# Side-chain replacements in a minibinder against a VHS domain-containing protein

The target was a VHS domain-containing protein from Nonlabens.

Target sequence: MDIEHIKADLALRVQNLMASRRKANSTIPLKTWKDKVADADNLVKKVYETLYEILQTNGIEFSSNKELDGLISMLEPSVNDIIIKNIED

Starting binder sequence: MTEKEKNIATGYLYAKSFVKSLSPEERADFLADDEENFKEVGQIFAGIGKDLFRRLFAKALGLPEEEQ

All structures and binding effects described here were predicted by computation, and none was measured experimentally.

## Helix 4 and its surroundings

Round 1. Computed for Ile48→Ser/Phe57→Ile: much tighter binding than the starting design. Binder position 48 traded packing against target Lys45 for a hydrogen bond to target Asp41, plausibly suiting that charged patch. The smaller Ile57 kept the target's Tyr52 and Leu68 but let go of Leu55, Gln56 and Phe62. Neither replacement could be credited alone, and both were carried forward in the current lead.

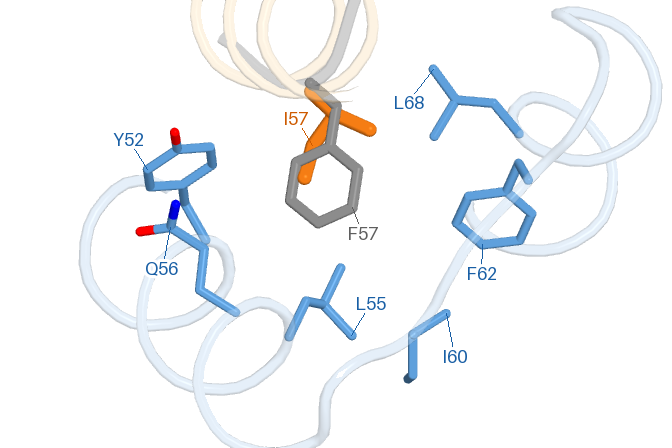
Phe57→Ile among target Tyr52, Leu55, Gln56, Phe62 and Leu68, with the old side chain gray, the new one orange and target residues blue. The close-ups each come from a single predicted structure, whose polar contacts are dashed; the text goes by what most predictions agree on, which may be fewer bonds.

Round 2. For the Thr10→Lys/Lys50→Ile variant, the modelled interface bound worse than the current lead's. Binder Lys10 gained a salt bridge to target Glu76, while position 50 lost its own, along with packing on target Ile72. The relocated charge apparently did not make up for what Lys50 had supplied.

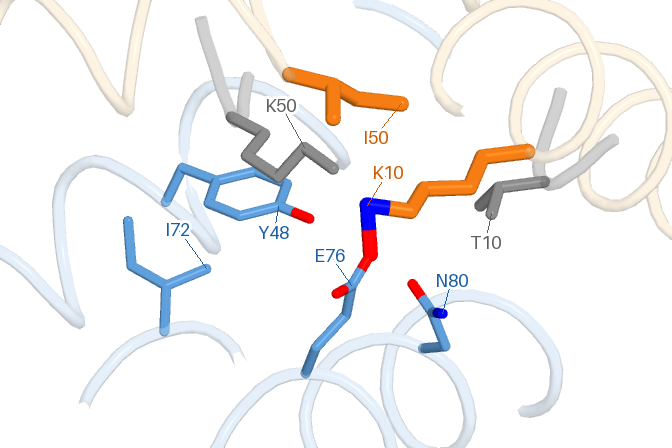
Thr10→Lys/Lys50→Ile near target Tyr48, Ile72, Glu76 and Asn80.

Round 3. With Phe53→Tyr/Leu63→Val, the design was predicted to rank below the current lead as a binder. Tyr53 retained the target's Tyr48, Tyr52 and Ile72 but lost Leu51 and Leu55, perhaps because a hydroxyl suited those leucines poorly. Binder Leu63 had lain along target Ser63, Ser64 and Asn65, whereas Val63 only grazed Asn65.

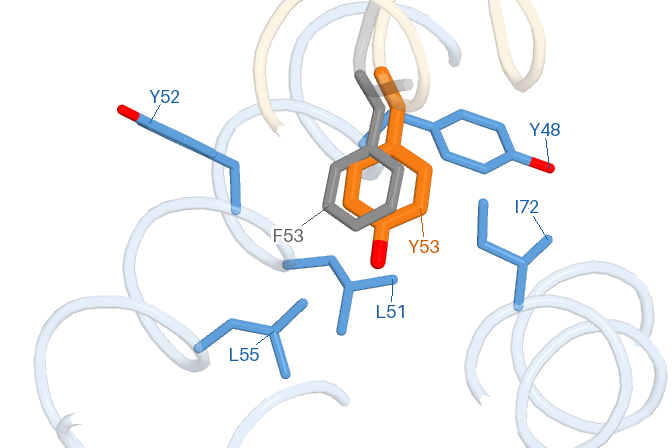
Phe53→Tyr with target Tyr48, Leu51, Tyr52, Leu55 and Ile72.

## Helices 1 and 2

Round 4. The predicted effect of Ser17→Ala/Glu26→Gln was stronger binding. Binder Ala17, a good helix former, stayed against target Ile84 and Ile87 and added Glu88. Position 26 exchanged a salt bridge with target Lys36 for hydrogen bonds to the target backbone at Leu30 and Lys31, plus contact with Thr32. Elsewhere, binder Ser21 gained a backbone hydrogen bond with target Lys36, and binder Asp29 lost its hydrogen bond to target Trp33. Both replacements joined the current lead, their separate contributions unknown.

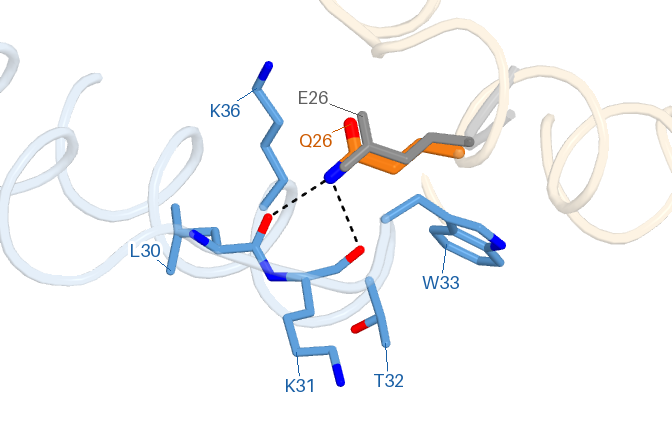
Glu26→Gln beside target Leu30, Lys31, Thr32, Trp33 and Lys36.

## Helices 3 and 4 and their connecting loop

Round 5. Against this target, the Phe45→Asn/Gly49→Met variant was predicted to be a far worse binder than the current lead. It could not be placed reliably, so its contacts were unknown. Binder Phe45 had covered target Val37, Ala40, Asp41 and Val44, with Gly49 skimming target Val44, Lys45 and Tyr48. Losing the ring, crowding the loop, or both could have been responsible.

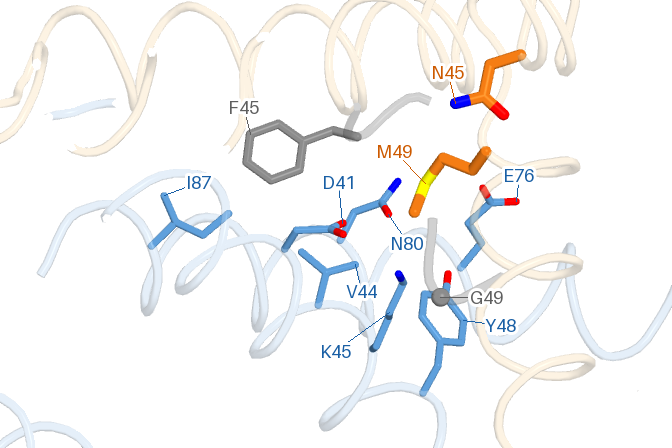
Phe45→Asn/Gly49→Met laid onto the current lead's pose, near target Asp41, Val44, Lys45 and Tyr48.

Round 6. The Gly49→Asp/Phe53→Val variant was expected to bind far less tightly than the current lead. Again no trustworthy complex emerged. Valine was probably too short to replace binder Phe53 among the target's tyrosines and leucines, and aspartate added charge and bulk where the loop had carried no side chain.

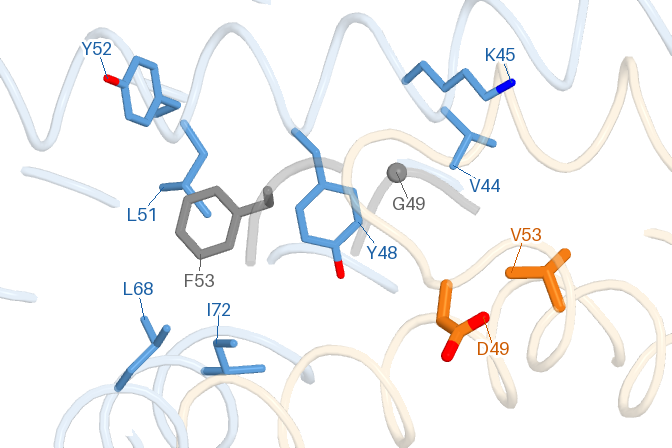
Gly49→Asp/Phe53→Val laid onto the current lead's pose, near target Lys45, Tyr48, Leu51, Tyr52 and Ile72.

Round 7. Computed for Phe45→Tyr: much weaker binding. Binder Tyr45 held no stable contact with the target, and new contacts from binder Asp29 to target Trp33 and binder Ile57 to target Leu55 did not compensate. Since only a hydroxyl had been added, the largely nonpolar site seemed intolerant of extra length or polarity.

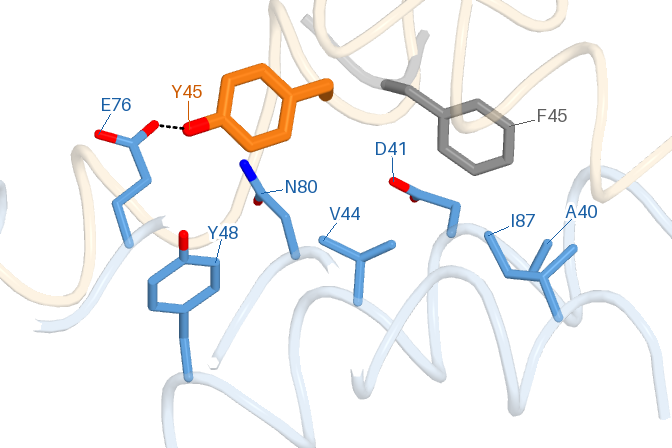
Phe45→Tyr with target Ala40, Asp41, Val44 and Tyr48.

Round 8. For the Leu61→Asn variant, the interface was predicted to bind better. Binder Leu61 had rested on target Ile60 and Phe62. Asn61 lay against target Glu61 and Phe62 and hydrogen-bonded to the Phe62 backbone, suggesting that an amide suited this target loop by satisfying a main-chain group that leucine could not. The current lead took on Asn61.

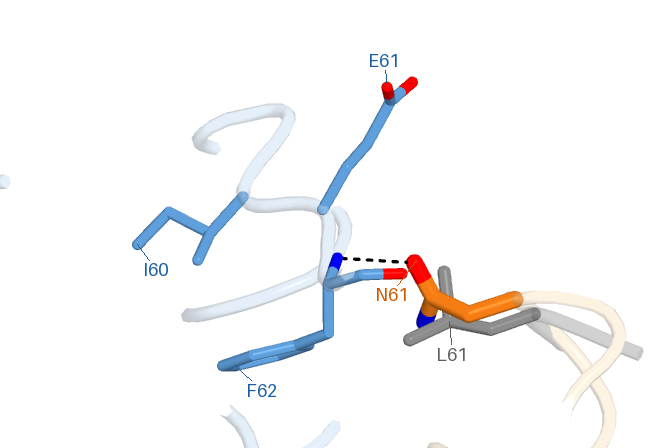
Leu61→Asn beside target Ile60, Glu61 and Phe62.

Round 9. With Lys6→Thr/Phe45→Val, predicted binding ranked far below that of the current lead. Binder Val45 reached only target Ala40, abandoning Val37, Asp41 and Val44. Binder Thr6 brushed target Glu76, where lysine had made no lasting contact. Position 45 looked the likelier cause, though this pair could not establish it.

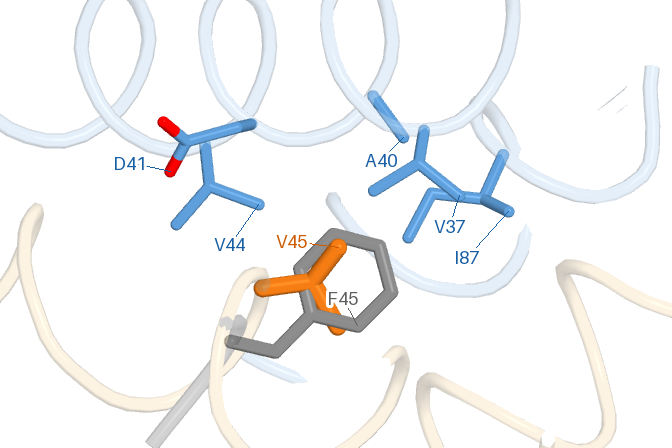
Phe45→Val with target Val37, Ala40, Asp41 and Val44.

Round 10. The predicted effect of Asn61→Asp was much weaker binding, and no dependable bound arrangement was found. Aspartate resembles asparagine in shape, but its charged side chain cannot donate a hydrogen bond. It may have forfeited the bond to the target's Phe62 backbone and been repelled by target Glu61.

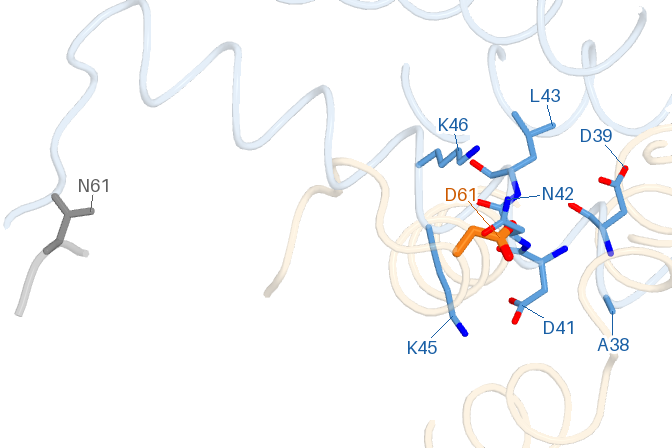
Asn61→Asp laid onto the current lead's pose, with target Asp39, Asp41, Asn42, Lys45 and Lys46 drawn.

## Helix 1 and the interface edges

Round 11. The Phe18→Tyr/Ala60→Asn variant was modelled as a worse binder of the target than the current lead. Binder Tyr18 kept its packing and added a hydrogen bond to the backbone of target Trp33, while binder Asn60 bonded to target Gln56. Binder Asn61, however, lost contact with target Glu61. The new bonds may not have repaid the cost of removing water from polar groups.

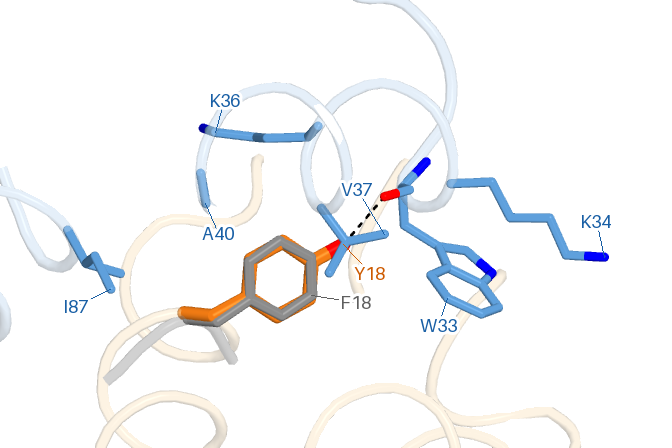
Phe18→Tyr against target Trp33, Lys36 and Val37.

Round 12. The Tyr14→Phe variant was expected to bind about as well as the current lead. The ring still touched target Val44, Asn80, Ile83, Ile84 and Ile87, so the lost hydrogen bond to Asn80 appeared to matter little. The binder kept Tyr14.

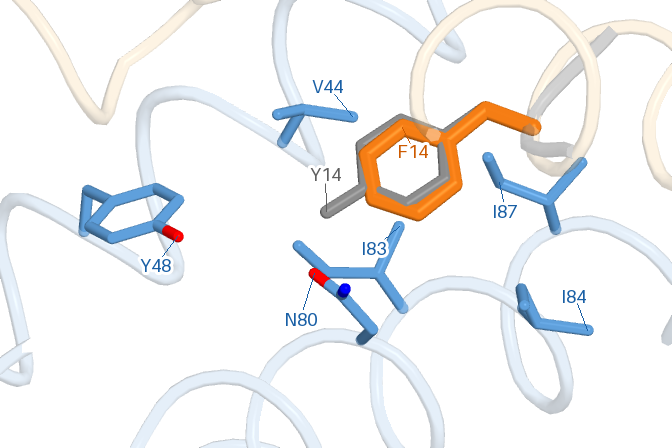
Tyr14→Phe among target Val44, Asn80, Ile83, Ile84 and Ile87.

Round 13. Computed for Asn37→Tyr/Pro64→Ser: weaker binding. Binder position 37 still met target Trp33, and position 64 kept its backbone hydrogen bond to target Asn65. Binder Gln26 slipped off target Thr32, but the contacts otherwise offered little explanation.

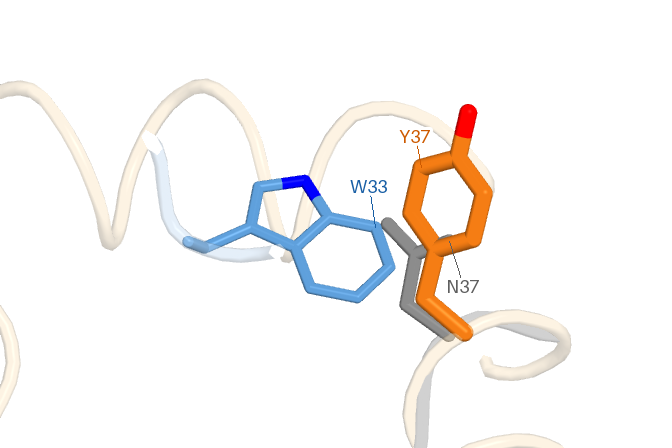
Asn37→Tyr beside target Trp33.

Round 14. For the Lys6→Arg/Ile8→Glu variant, the modelled interface bound about the same. Neither original residue had engaged the target steadily. Binder Arg6 merely grazed target Glu76 and binder Glu8 found no partner, consistent with peripheral positions. Neither replacement was kept.

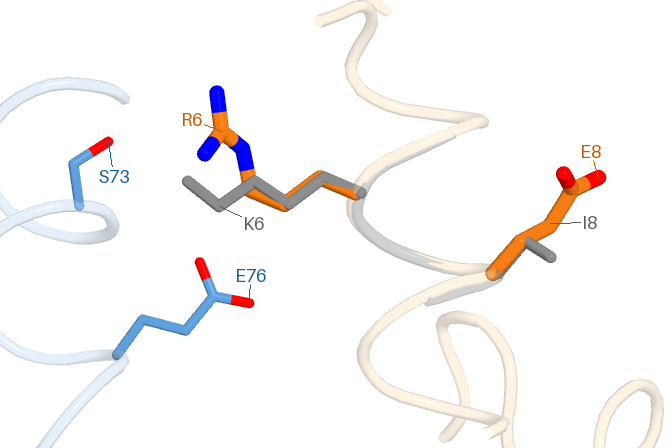
Lys6→Arg/Ile8→Glu with target Ser73 and Glu76.

## The central patch and the binder's tail

Round 15. With Tyr14→Leu/Gly49→Pro, the design was expected to rank far below the current lead as a binder. Leu14 held only target Ile83 and Ile84, while Pro49 pressed against target Val44 and Lys45. Among other shifts, binder Lys20 and Ser21 lost packing on target Glu88, as did binder Phe45 on target Asp41. The missing ring or a stiffened loop could have altered how the binder sat.

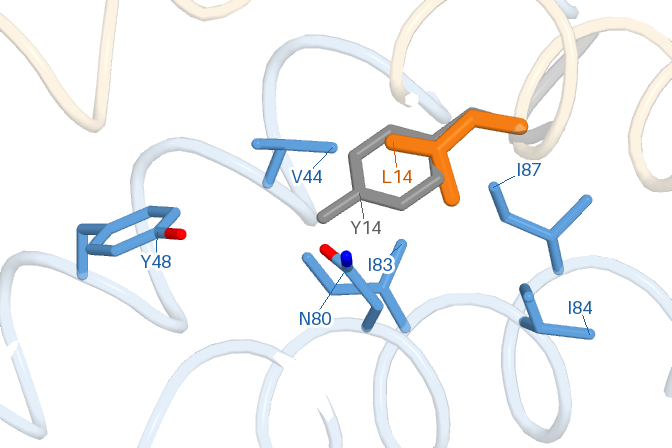
Tyr14→Leu among target Val44, Asn80, Ile83, Ile84 and Ile87.

Round 16. The modelled effect of Phe45→Arg/Leu56→Phe was much weaker binding. Binder Arg45 only skimmed target Asp41 and Val44, forming no salt bridge, and binder Ser48 lost its hydrogen bond to Asp41. Binder Phe56 sat on target Tyr52 as leucine had, so suspicion fell mainly on the flexible, charged arginine.

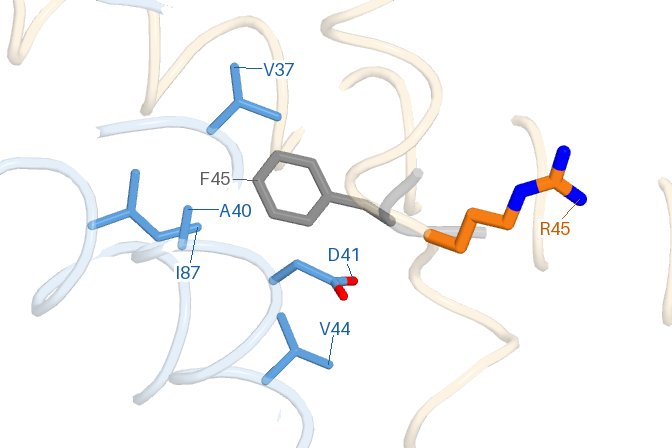
Phe45→Arg with target Val37, Ala40, Asp41 and Val44.

Round 17. The Glu67→Val variant was predicted to be about as good a binder as the current lead. It removed a negative charge near target Asp69 and left a glancing contact with target Asn65. Any repulsion at the binder's tail was presumably small, and Glu67 stayed.

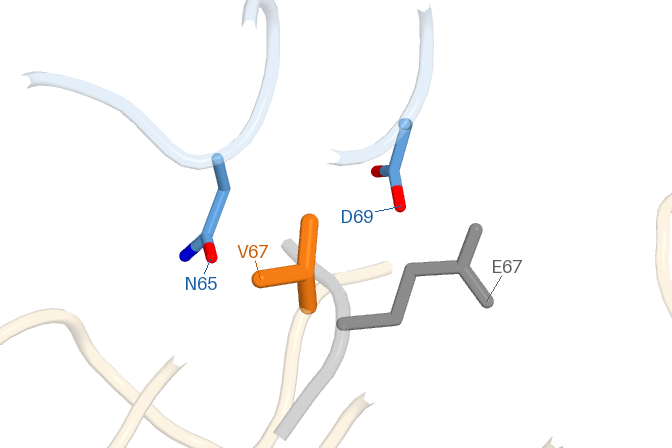
Glu67→Val near target Asn65 and Asp69.

Round 18. The Phe45→Val variant was expected to bind far less tightly than the current lead. Valine touched target Ala40 and Asp41 but apparently lacked the reach for Val37 and Val44. This replacement alone therefore sufficed for a large predicted loss like that in round 9.

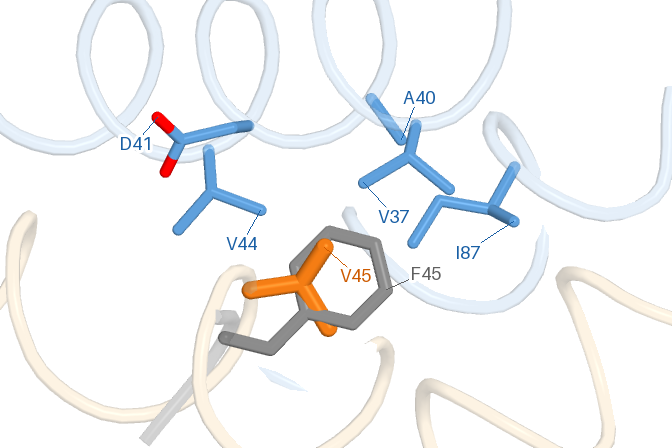
Phe45→Val facing target Val37, Ala40, Asp41 and Val44.

## The whole interface

The best design overall carried Ser17→Ala/Glu26→Gln/Ile48→Ser/Phe57→Ile/Leu61→Asn and was predicted to bind far better than the start.

Final binder sequence: MTEKEKNIATGYLYAKAFVKSLSPEQRADFLADDEENFKEVGQIFAGSGKDLFRRLIAKANGLPEEEQ

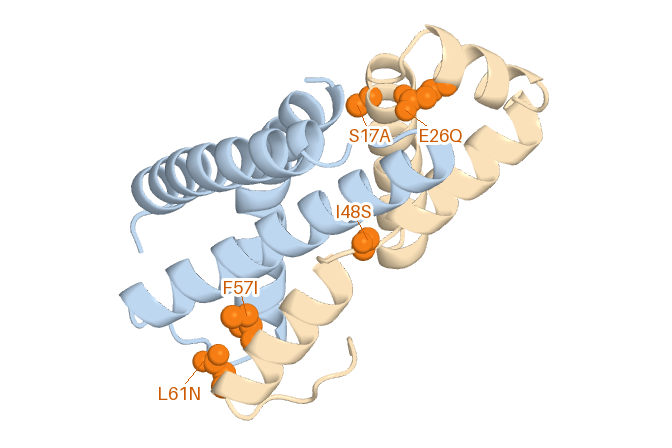
The final complex, with the target pale blue, the binder pale orange and side chains that differ from the start as orange spheres.

The predictions favored an aromatic core on the binder, most clearly Phe45 spanning target Val37, Ala40 and Val44. Paired replacements also pointed to Phe53 against target Leu51 and Leu55, and to a ring at position 14 against target Ile83, Ile84 and Ile87, where tyrosine and phenylalanine served about equally.

Around that core, they favored a neutral amide at binder position 61, bonded to the target backbone. Ala17 with Gln26, and Ser48 with Ile57, were favored as pairs. Keeping binder Gly49, and Lys50 opposite target Glu76, looked prudent, though neither was tested alone. Binder positions 6, 8 and 67 showed room for variation.

The predictions argued against smaller or more polar residues at binder position 45 and a negative charge at 61. They also gave no consistent reward for extra hydrogen bonds or relocated salt bridges when existing packing was lost.